Substitutions in a minibinder against a micrococcal nuclease-like nuclease

The starting design is a 77-residue, four-helix minibinder that sits against a micrococcal nuclease-like nuclease from Pseudomonadota. Every structure here is predicted, and every statement about binding is inferred from those models rather than measured.

Target sequence: MRFALLCSTAILCGSAYADQLTGRVVSIADGDTLTVLDRSRVQYKVRLIGIDAPEKRQPFGSAAKANLSSLCFGKDVTVDWRKYDRYQRIIGKVWCDGKEAGLAQIGMGMAWWYEAYAKEQEPADRDLYSQAQEHARSERAGLWQKDNPTPPWIWRMAPKDADR

Starting design: QPKTPEELMEEKAPPAFKEFLKKYHAAKTFKERLALAKEYYRAQGKDLKDMPPVMPEPGDGDDALSLYLEDMAERQQ

Folding the sequences together gives this model.
Amino acid sequence: MRFALLCSTAILCGSAYADQLTGRVVSIADGDTLTVLDRSRVQYKVRLIGIDAPEKRQPFGSAAKANLSSLCFGKDVTVDWRKYDRYQRIIGKVWCDGKEAGLAQIGMGMAWWYEAYAKEQEPADRDLYSQAQEHARSERAGLWQKDNPTPPWIWRMAPKDADR
Amino acid sequence: QPKTPEELMEEKAPPAFKEFLKKYHAAKTFKERLALAKEYYRAQGKDLKDMPPVMPEPGDGDDALSLYLEDMAERQQ
Repeated sequence: MRFALLCSTAILCGSAYADQLTGRVVSIADGDTLTVLDRSRVQYKVRLIGIDAPEKRQPFGSAAKANLSSLCFGKDVTVDWRKYDRYQRIIGKVWCDGKEAGLAQIGMGMAWWYEAYAKEQEPADRDLYSQAQEHARSERAGLWQKDNPTPPWIWRMAPKDADR
Repeated sequence: QPKTPEELMEEKAPPAFKEFLKKYHAAKTFKERLALAKEYYRAQGKDLKDMPPVMPEPGDGDDALSLYLEDMAERQQ
């Protein structure tokens, strides 16, 4: 009678459970949206997870776009993501030169933390984004230079006539 | 010479929106801000299902996320 006791450990559980896109940033739409061109020459519109940047016509809208461009435009990037939104955009974390672009936008006062997608944002990332926003606010960074900055989601509620 | 976006909003916004925005900025809790936004949107004769999401802000209380999620669920009916 013999039985070899095999001690097998399943070792290969990759720490990256999100899908990953790699490519080059070829356009910046606004402070939270960019386009990545992959190796197959497919363009993907990517929305930075967890943030809401000022609207194009809102104060700091141009600054937020310019800052994201400085971080990411023309660079090879990685995007960690899980889903598309209803507009066919990838929702994910974008890494530009080793920096997480969404976290950088928050920390520089170029975007608001978007807590509402908690189920799509890892608990540790929620804490980091919350703390980065609190710090940006205390430092009066970017949009926090204003005493009562209007959030983008409130700016979008303004009547159309006010825009003319 | 060109007006800033804020100046344009001040010139063209109805008194009701200006009053809403002032109350919104003075509110101390997410619950208050959410209630103000709903009141304003409804007063415009609009369906709350079409209201843009109102997000918690920095320093809102521990229950702000739960209140947000309840609001989004109610509007999906």

Binder helix 1 lies over target Pro59 and Trp155 and forms a salt bridge to target Lys146. Helix 2 runs along the target from Asn148 to Pro159, presenting its own Phe17, Phe20, Tyr24 and His25. Helix 3 meets target Met157, while the following loop and helix 4 reach the target segment from Tyr114 to Ala116. Each variant is made from the best design so far and compared with it.

1. M55P replaces a loop methionine lying against target Tyr114, Ala116 and Trp153, and L65Y replaces a helix 4 leucine that only grazes target Glu115. With both in place, predicted binding is far stronger than for the starting design, and they are carried forward. Pro55 contacts target Tyr114, Glu115 and Trp153, Tyr65 rests on Glu115, and the backbone of binder Pro53 gains a hydrogen bond to target Tyr114. Proline may stiffen the loop while tyrosine spans a gap, though their contributions cannot be separated here.

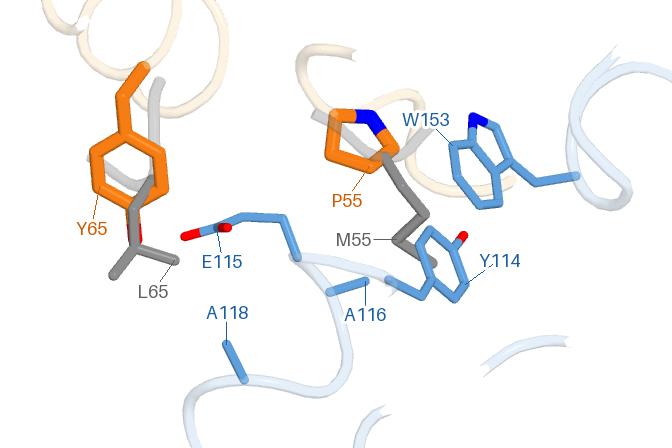
M55P and L65Y near target Tyr114, Glu115 and Trp153, with old side chains gray, new ones orange and target residues blue. The close-ups each come from a single predicted structure, whose polar contacts are dashed; some don't hold up in repeat predictions, and the text doesn't count them.

2. P14M changes a loop proline touching target Pro159 and Ala162, and H25R changes a helix 2 histidine that contacts target Asn148 and hydrogen-bonds to Thr150. The predicted effect on binding is negative, so neither is kept. Met14 retains only target Pro159, and Arg25 keeps the hydrogen bond but loses the packing. A flexible arginine may fit this target loop less snugly than a compact ring.

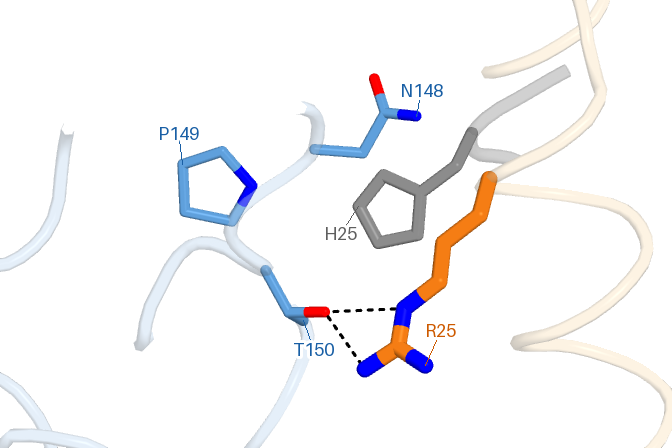
H25R beside target Asn148, Pro149 and Thr150.

3. A16E in helix 2 and D63E in helix 4 alter residues with no consistent target contact. For this variant, the interface is predicted to bind better, and both substitutions are kept. Neither glutamate settles on the target, but binder Tyr41 now leans on target Met157 and binder Gln44 hydrogen-bonds to that methionine's backbone. The benefit is presumably indirect, perhaps because glutamate suits a helix better than aspartate.

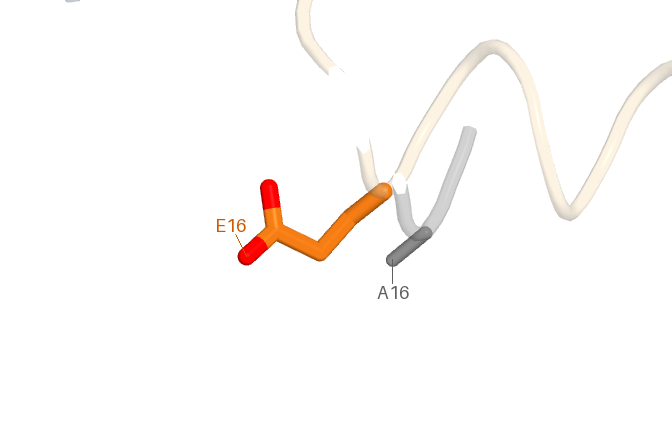
A16E, with no target residue near enough to be drawn.

4. E6D shortens a helix 1 glutamate on target Pro59 and Phe60, F20T removes a helix 2 ring from target Ile154, and P58D replaces a loop proline on target Arg137. With these in place, predicted binding is far weaker than for the best design so far, and they are dropped. The binder can no longer be placed reliably, so its new contacts are unknown. Loss of nonpolar packing at several sites is a plausible cause.

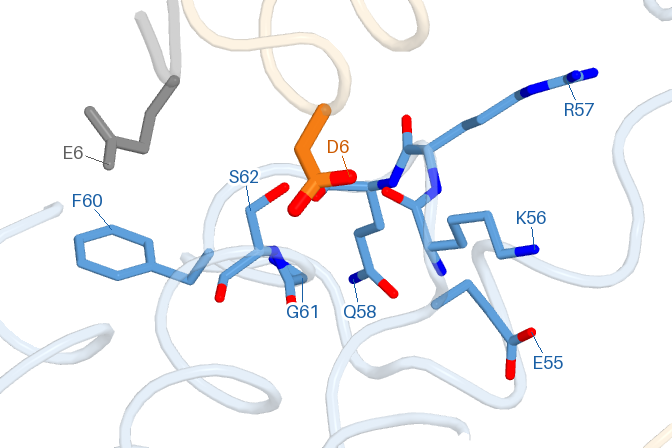
E6D near target Arg57, Gln58 and Phe60, with the variant laid onto the earlier design's pose.

5. M9A trims a helix 1 methionine touching target Pro59, and Y65L puts leucine back in place of the tyrosine on target Glu115. The computed effect on binding is strongly negative, and the pair is discarded. Ala9 still reaches target Pro59, whereas Leu65 has no lasting contact. The lost tyrosine is the likelier cause, in keeping with variant 1.

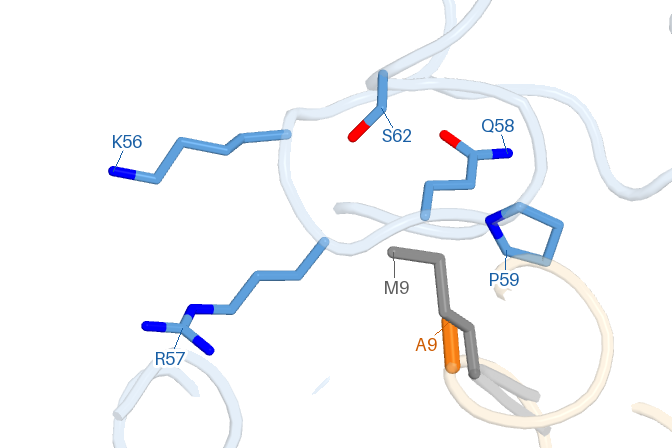
M9A beside target Arg57, Gln58 and Pro59.

6. Y24V shrinks a helix 2 tyrosine on target Ile154, Q44I replaces the helix 3 glutamine bonded to the backbone of target Met157, and G59W enlarges a loop glycine with no regular partner. The modelled interface binds far worse, and none is kept. Trp59 finds target Arg137, but Val24 hardly reaches target Ile154, Ile44 loses the hydrogen bond, and helix 1 gives up contacts with target Pro59 and Phe60. These losses probably outweigh the contacts gained.

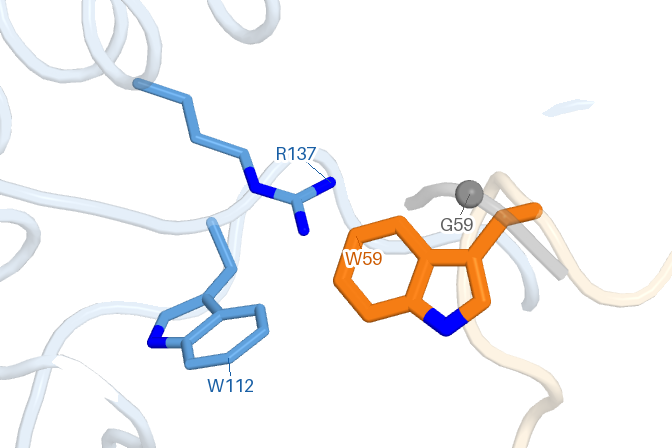
G59W beside target Trp112 and Arg137.

7. A37L enlarges a helix 3 alanine against target Met157, and Y68Q replaces a helix 4 tyrosine that brushes target Glu115 and Ala116. With both in place, binding is expected to be far weaker, and the best design so far stands. The model gives no dependable arrangement of the complex. Leucine may crowd the target methionine, although a role for the lost tyrosine cannot be excluded.

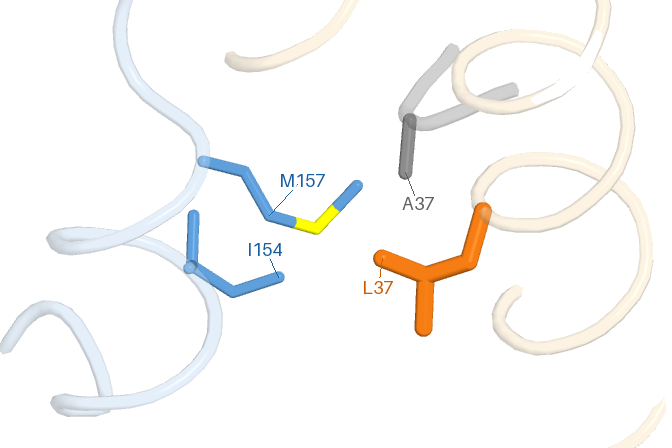
A37L beside target Ile154 and Met157.

8. E10G removes a helix 1 glutamate that contacts target Pro59 and forms a salt bridge with Lys146, and L21I reshapes a helix 2 leucine on target Trp155. The predicted effect on binding is strongly negative, so both are dropped. Gly10 loses both contacts, and Ile21 only skims target Thr150 and Ile154. Glycine and beta-branched isoleucine also favor helices less than the residues they replace, which may add to the cost.

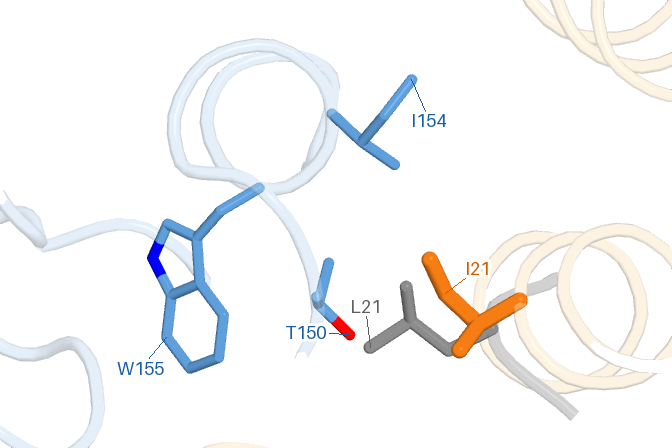
L21I beside target Thr150, Ile154 and Trp155.

9. H25S replaces the histidine hydrogen-bonded to target Thr150 and the Asn148 backbone, and P58G replaces the loop proline on target Arg137. For this variant, the interface is predicted to bind far worse, and neither is kept. The binder shifts, Ser25 falls out of contact, and the Gly58 backbone bonds to target Glu115. Serine is probably too short to stand in for histidine, and glycine may loosen the loop.

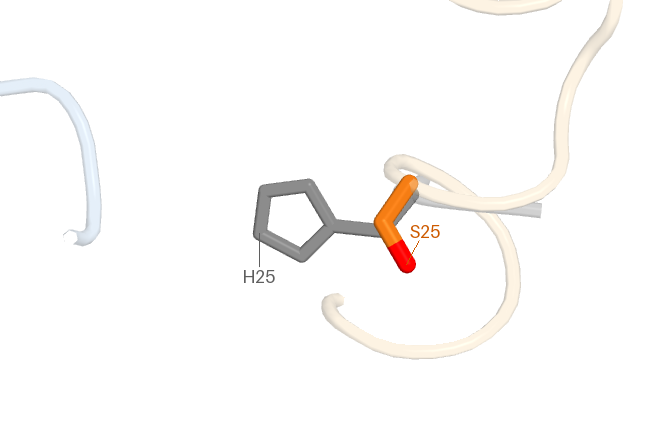
H25S, with the old binder laid onto the new pose and no target residue near enough to be drawn.

10. P14D and P53I replace loop prolines, the first on target Pro159, the second touching target Ala116 and bonded through its backbone to Tyr114. With both in place, predicted binding is about the same as for the best design so far, which is retained. Those contacts all persist, and Asp14 adds a salt bridge to target Arg164. The backbone bond evidently does not need proline, and the new ion pair may be offset by the cost of shedding water.

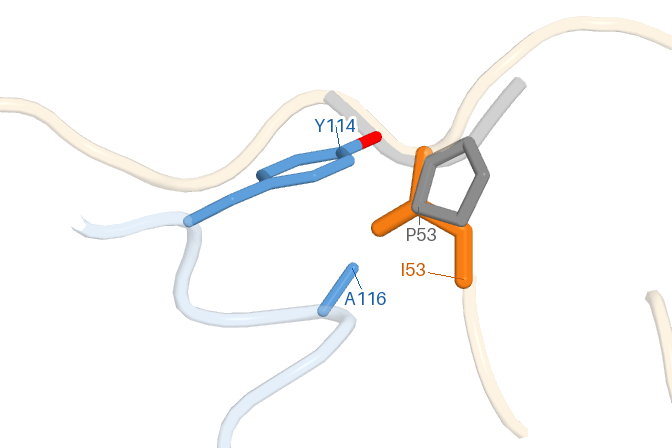
P53I beside target Tyr114 and Ala116.

11. M9E replaces the methionine on target Pro59, while L69R and D71Y alter helix 4 residues without stable target contacts. The computed effect on binding is positive, and all three are carried forward. Glu9 lies against target Arg57, Arg69 and Tyr71 stay off the interface, and binder Tyr65 gains a hydrogen bond to target Glu115. An acid may suit the arginine's positive charge, or helix 4 may simply sit better.

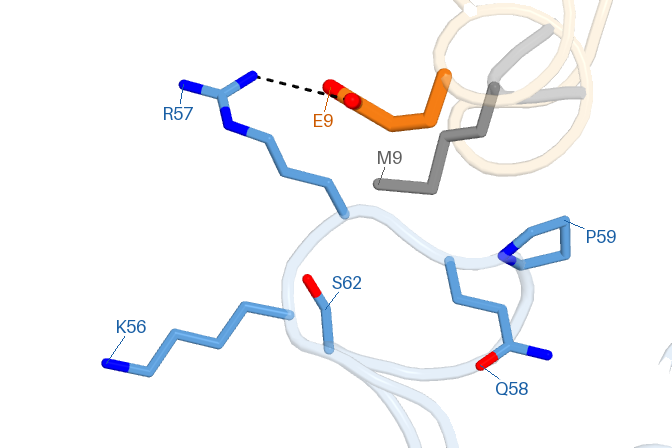
M9E beside target Lys56, Arg57 and Pro59.

12. L21P replaces the helix 2 leucine, now resting on target Thr150, and Y40F removes the hydroxyl from a helix 3 tyrosine on target Met157. The modelled interface binds worse, and the pair is set aside. Pro21 touches target Asn148 and Thr150 and Phe40 stays on Met157, but the binder moves and its His25 leaves target Thr150. Proline may distort the helix that positions this histidine.

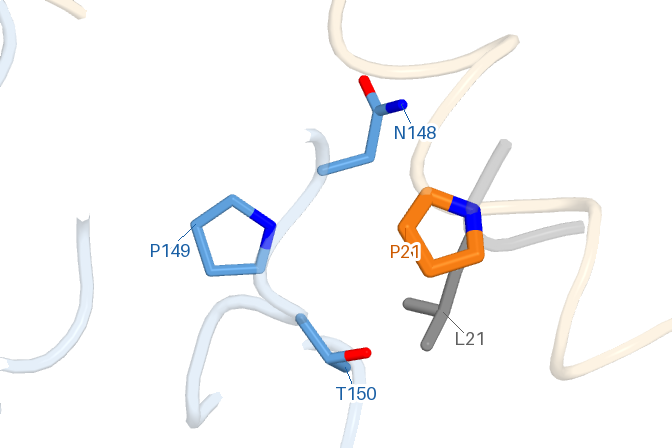
L21P near target Asn148, Pro149 and Thr150, with the old binder laid onto the new pose.

13. L21H replaces the same leucine on target Thr150, again with Y40F at the tyrosine on target Met157. With these in place, predicted binding is weaker, and neither is kept. His21 hydrogen-bonds to target Thr150 while binder His25 loses that bond, suggesting that the histidines compete. As in variant 12, Phe40 holds its contact but binder Val54 leaves target Ile154, so the shared Y40F could also be responsible.

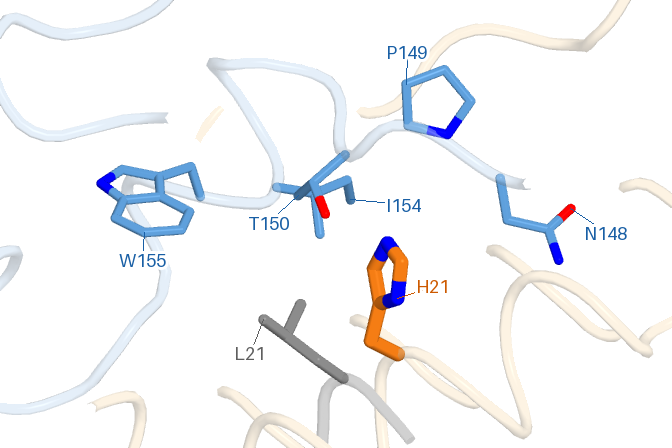
L21H beside target Thr150, Ile154 and Trp155.

14. D47K reverses the charge of a loop residue with no regular target partner, and E57L replaces a loop glutamate that grazes target Pro151. The predicted effect on binding is positive, and both are kept. Lys47 remains free and Leu57 only brushes target Trp112 and Pro151. However, binder Tyr24 gains contact with target Pro151, and binder Pro53 with target Tyr114 and Tyr117. Removing a charge beside nonpolar residues may let the loop settle closer.

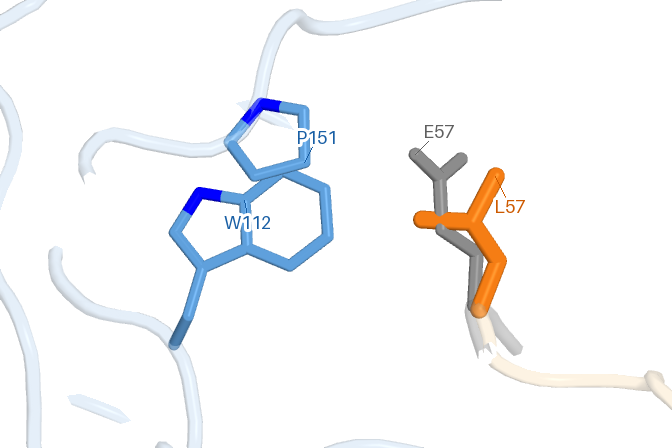
E57L beside target Trp112 and Pro151.

15. K22R changes a helix 2 lysine with no lasting target contact, and Y41A truncates a helix 3 tyrosine on target Met157. For this variant, the interface is predicted to bind much as before, and the substitutions are not adopted. Ala41 scarcely reaches the methionine and binder Gln44 loses its bond there, but binder Phe20 now touches it, which may compensate.

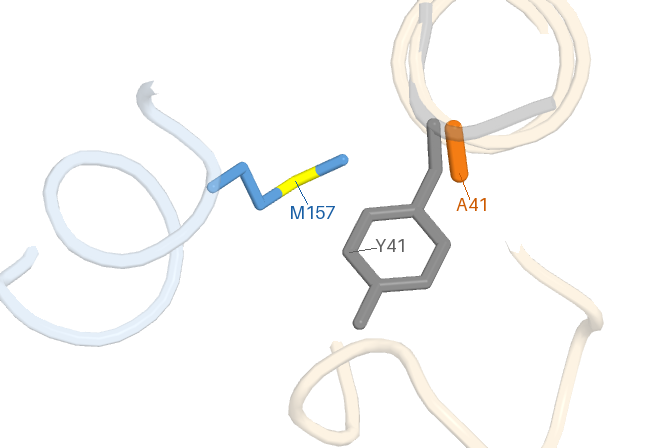
Y41A beside target Met157.

16. F17I replaces a helix 2 ring lying across target Trp155, Met157 and Ala158, and Y65W replaces the tyrosine that rests on and hydrogen-bonds to target Glu115. With both in place, predicted binding is far weaker, and they are dropped. Ile17 misses target Met157, Trp65 touches Glu115 without bonding, and binder Pro53 loses its packing against target Tyr114 and Tyr117. The smaller nonpolar surface, the missing hydroxyl or both could explain the result.

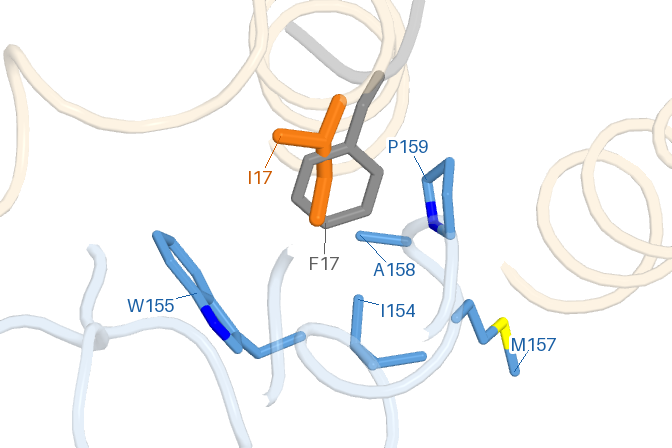
F17I beside target Trp155, Met157 and Ala158.

The best design overall is variant 14, which carries M9E, A16E, D47K, M55P, E57L, D63E, L65Y, L69R and D71Y. Its interface is modelled with confidence, and it is predicted to bind far better than the starting design.

Final design: QPKTPEELEEEKAPPEFKEFLKKYHAAKTFKERLALAKEYYRAQGKKLKDMPPVPPLPGDGDEAYSLYREYMAERQQ

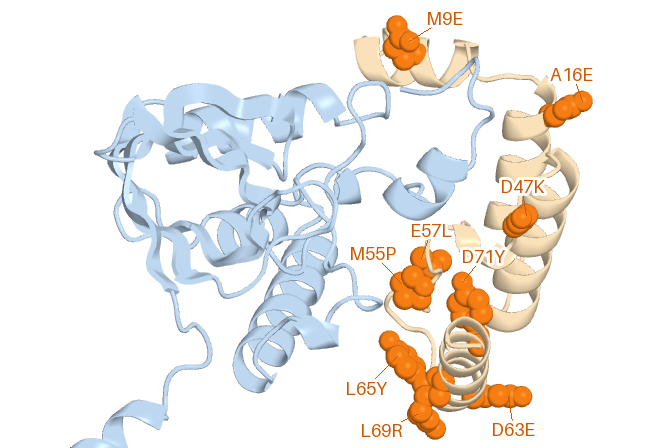
The final complex, with the target pale blue, the binder pale orange and side chains that differ from the start as orange spheres.

The predictions favor a binder that covers the target's nonpolar stretch from Pro151 to Pro159, with aromatic rings at binder positions 17, 20 and 24 and a small alanine at 37 beside target Met157. Nearby, they favor binder His25 bonded to target Asn148 and Thr150, with leucine at 21. Glutamates at binder positions 6, 7, 9 and 10 suit the surface around target Arg57, Pro59 and Lys146. Around target Tyr114, Glu115 and Trp153, the models prefer binder Pro55 and Tyr65, with binder Pro58 continuing the loop toward target Arg137.

Binder positions 14, 41 and 53 appear more tolerant, and residues off the interface may help indirectly. The predictions disfavor shrinking the helix 2 rings, enlarging position 37, replacing binder Pro58 or Tyr65, and putting glycine or proline into the contacting helices. Because every variant combines substitutions, these preferences for individual positions remain inferences.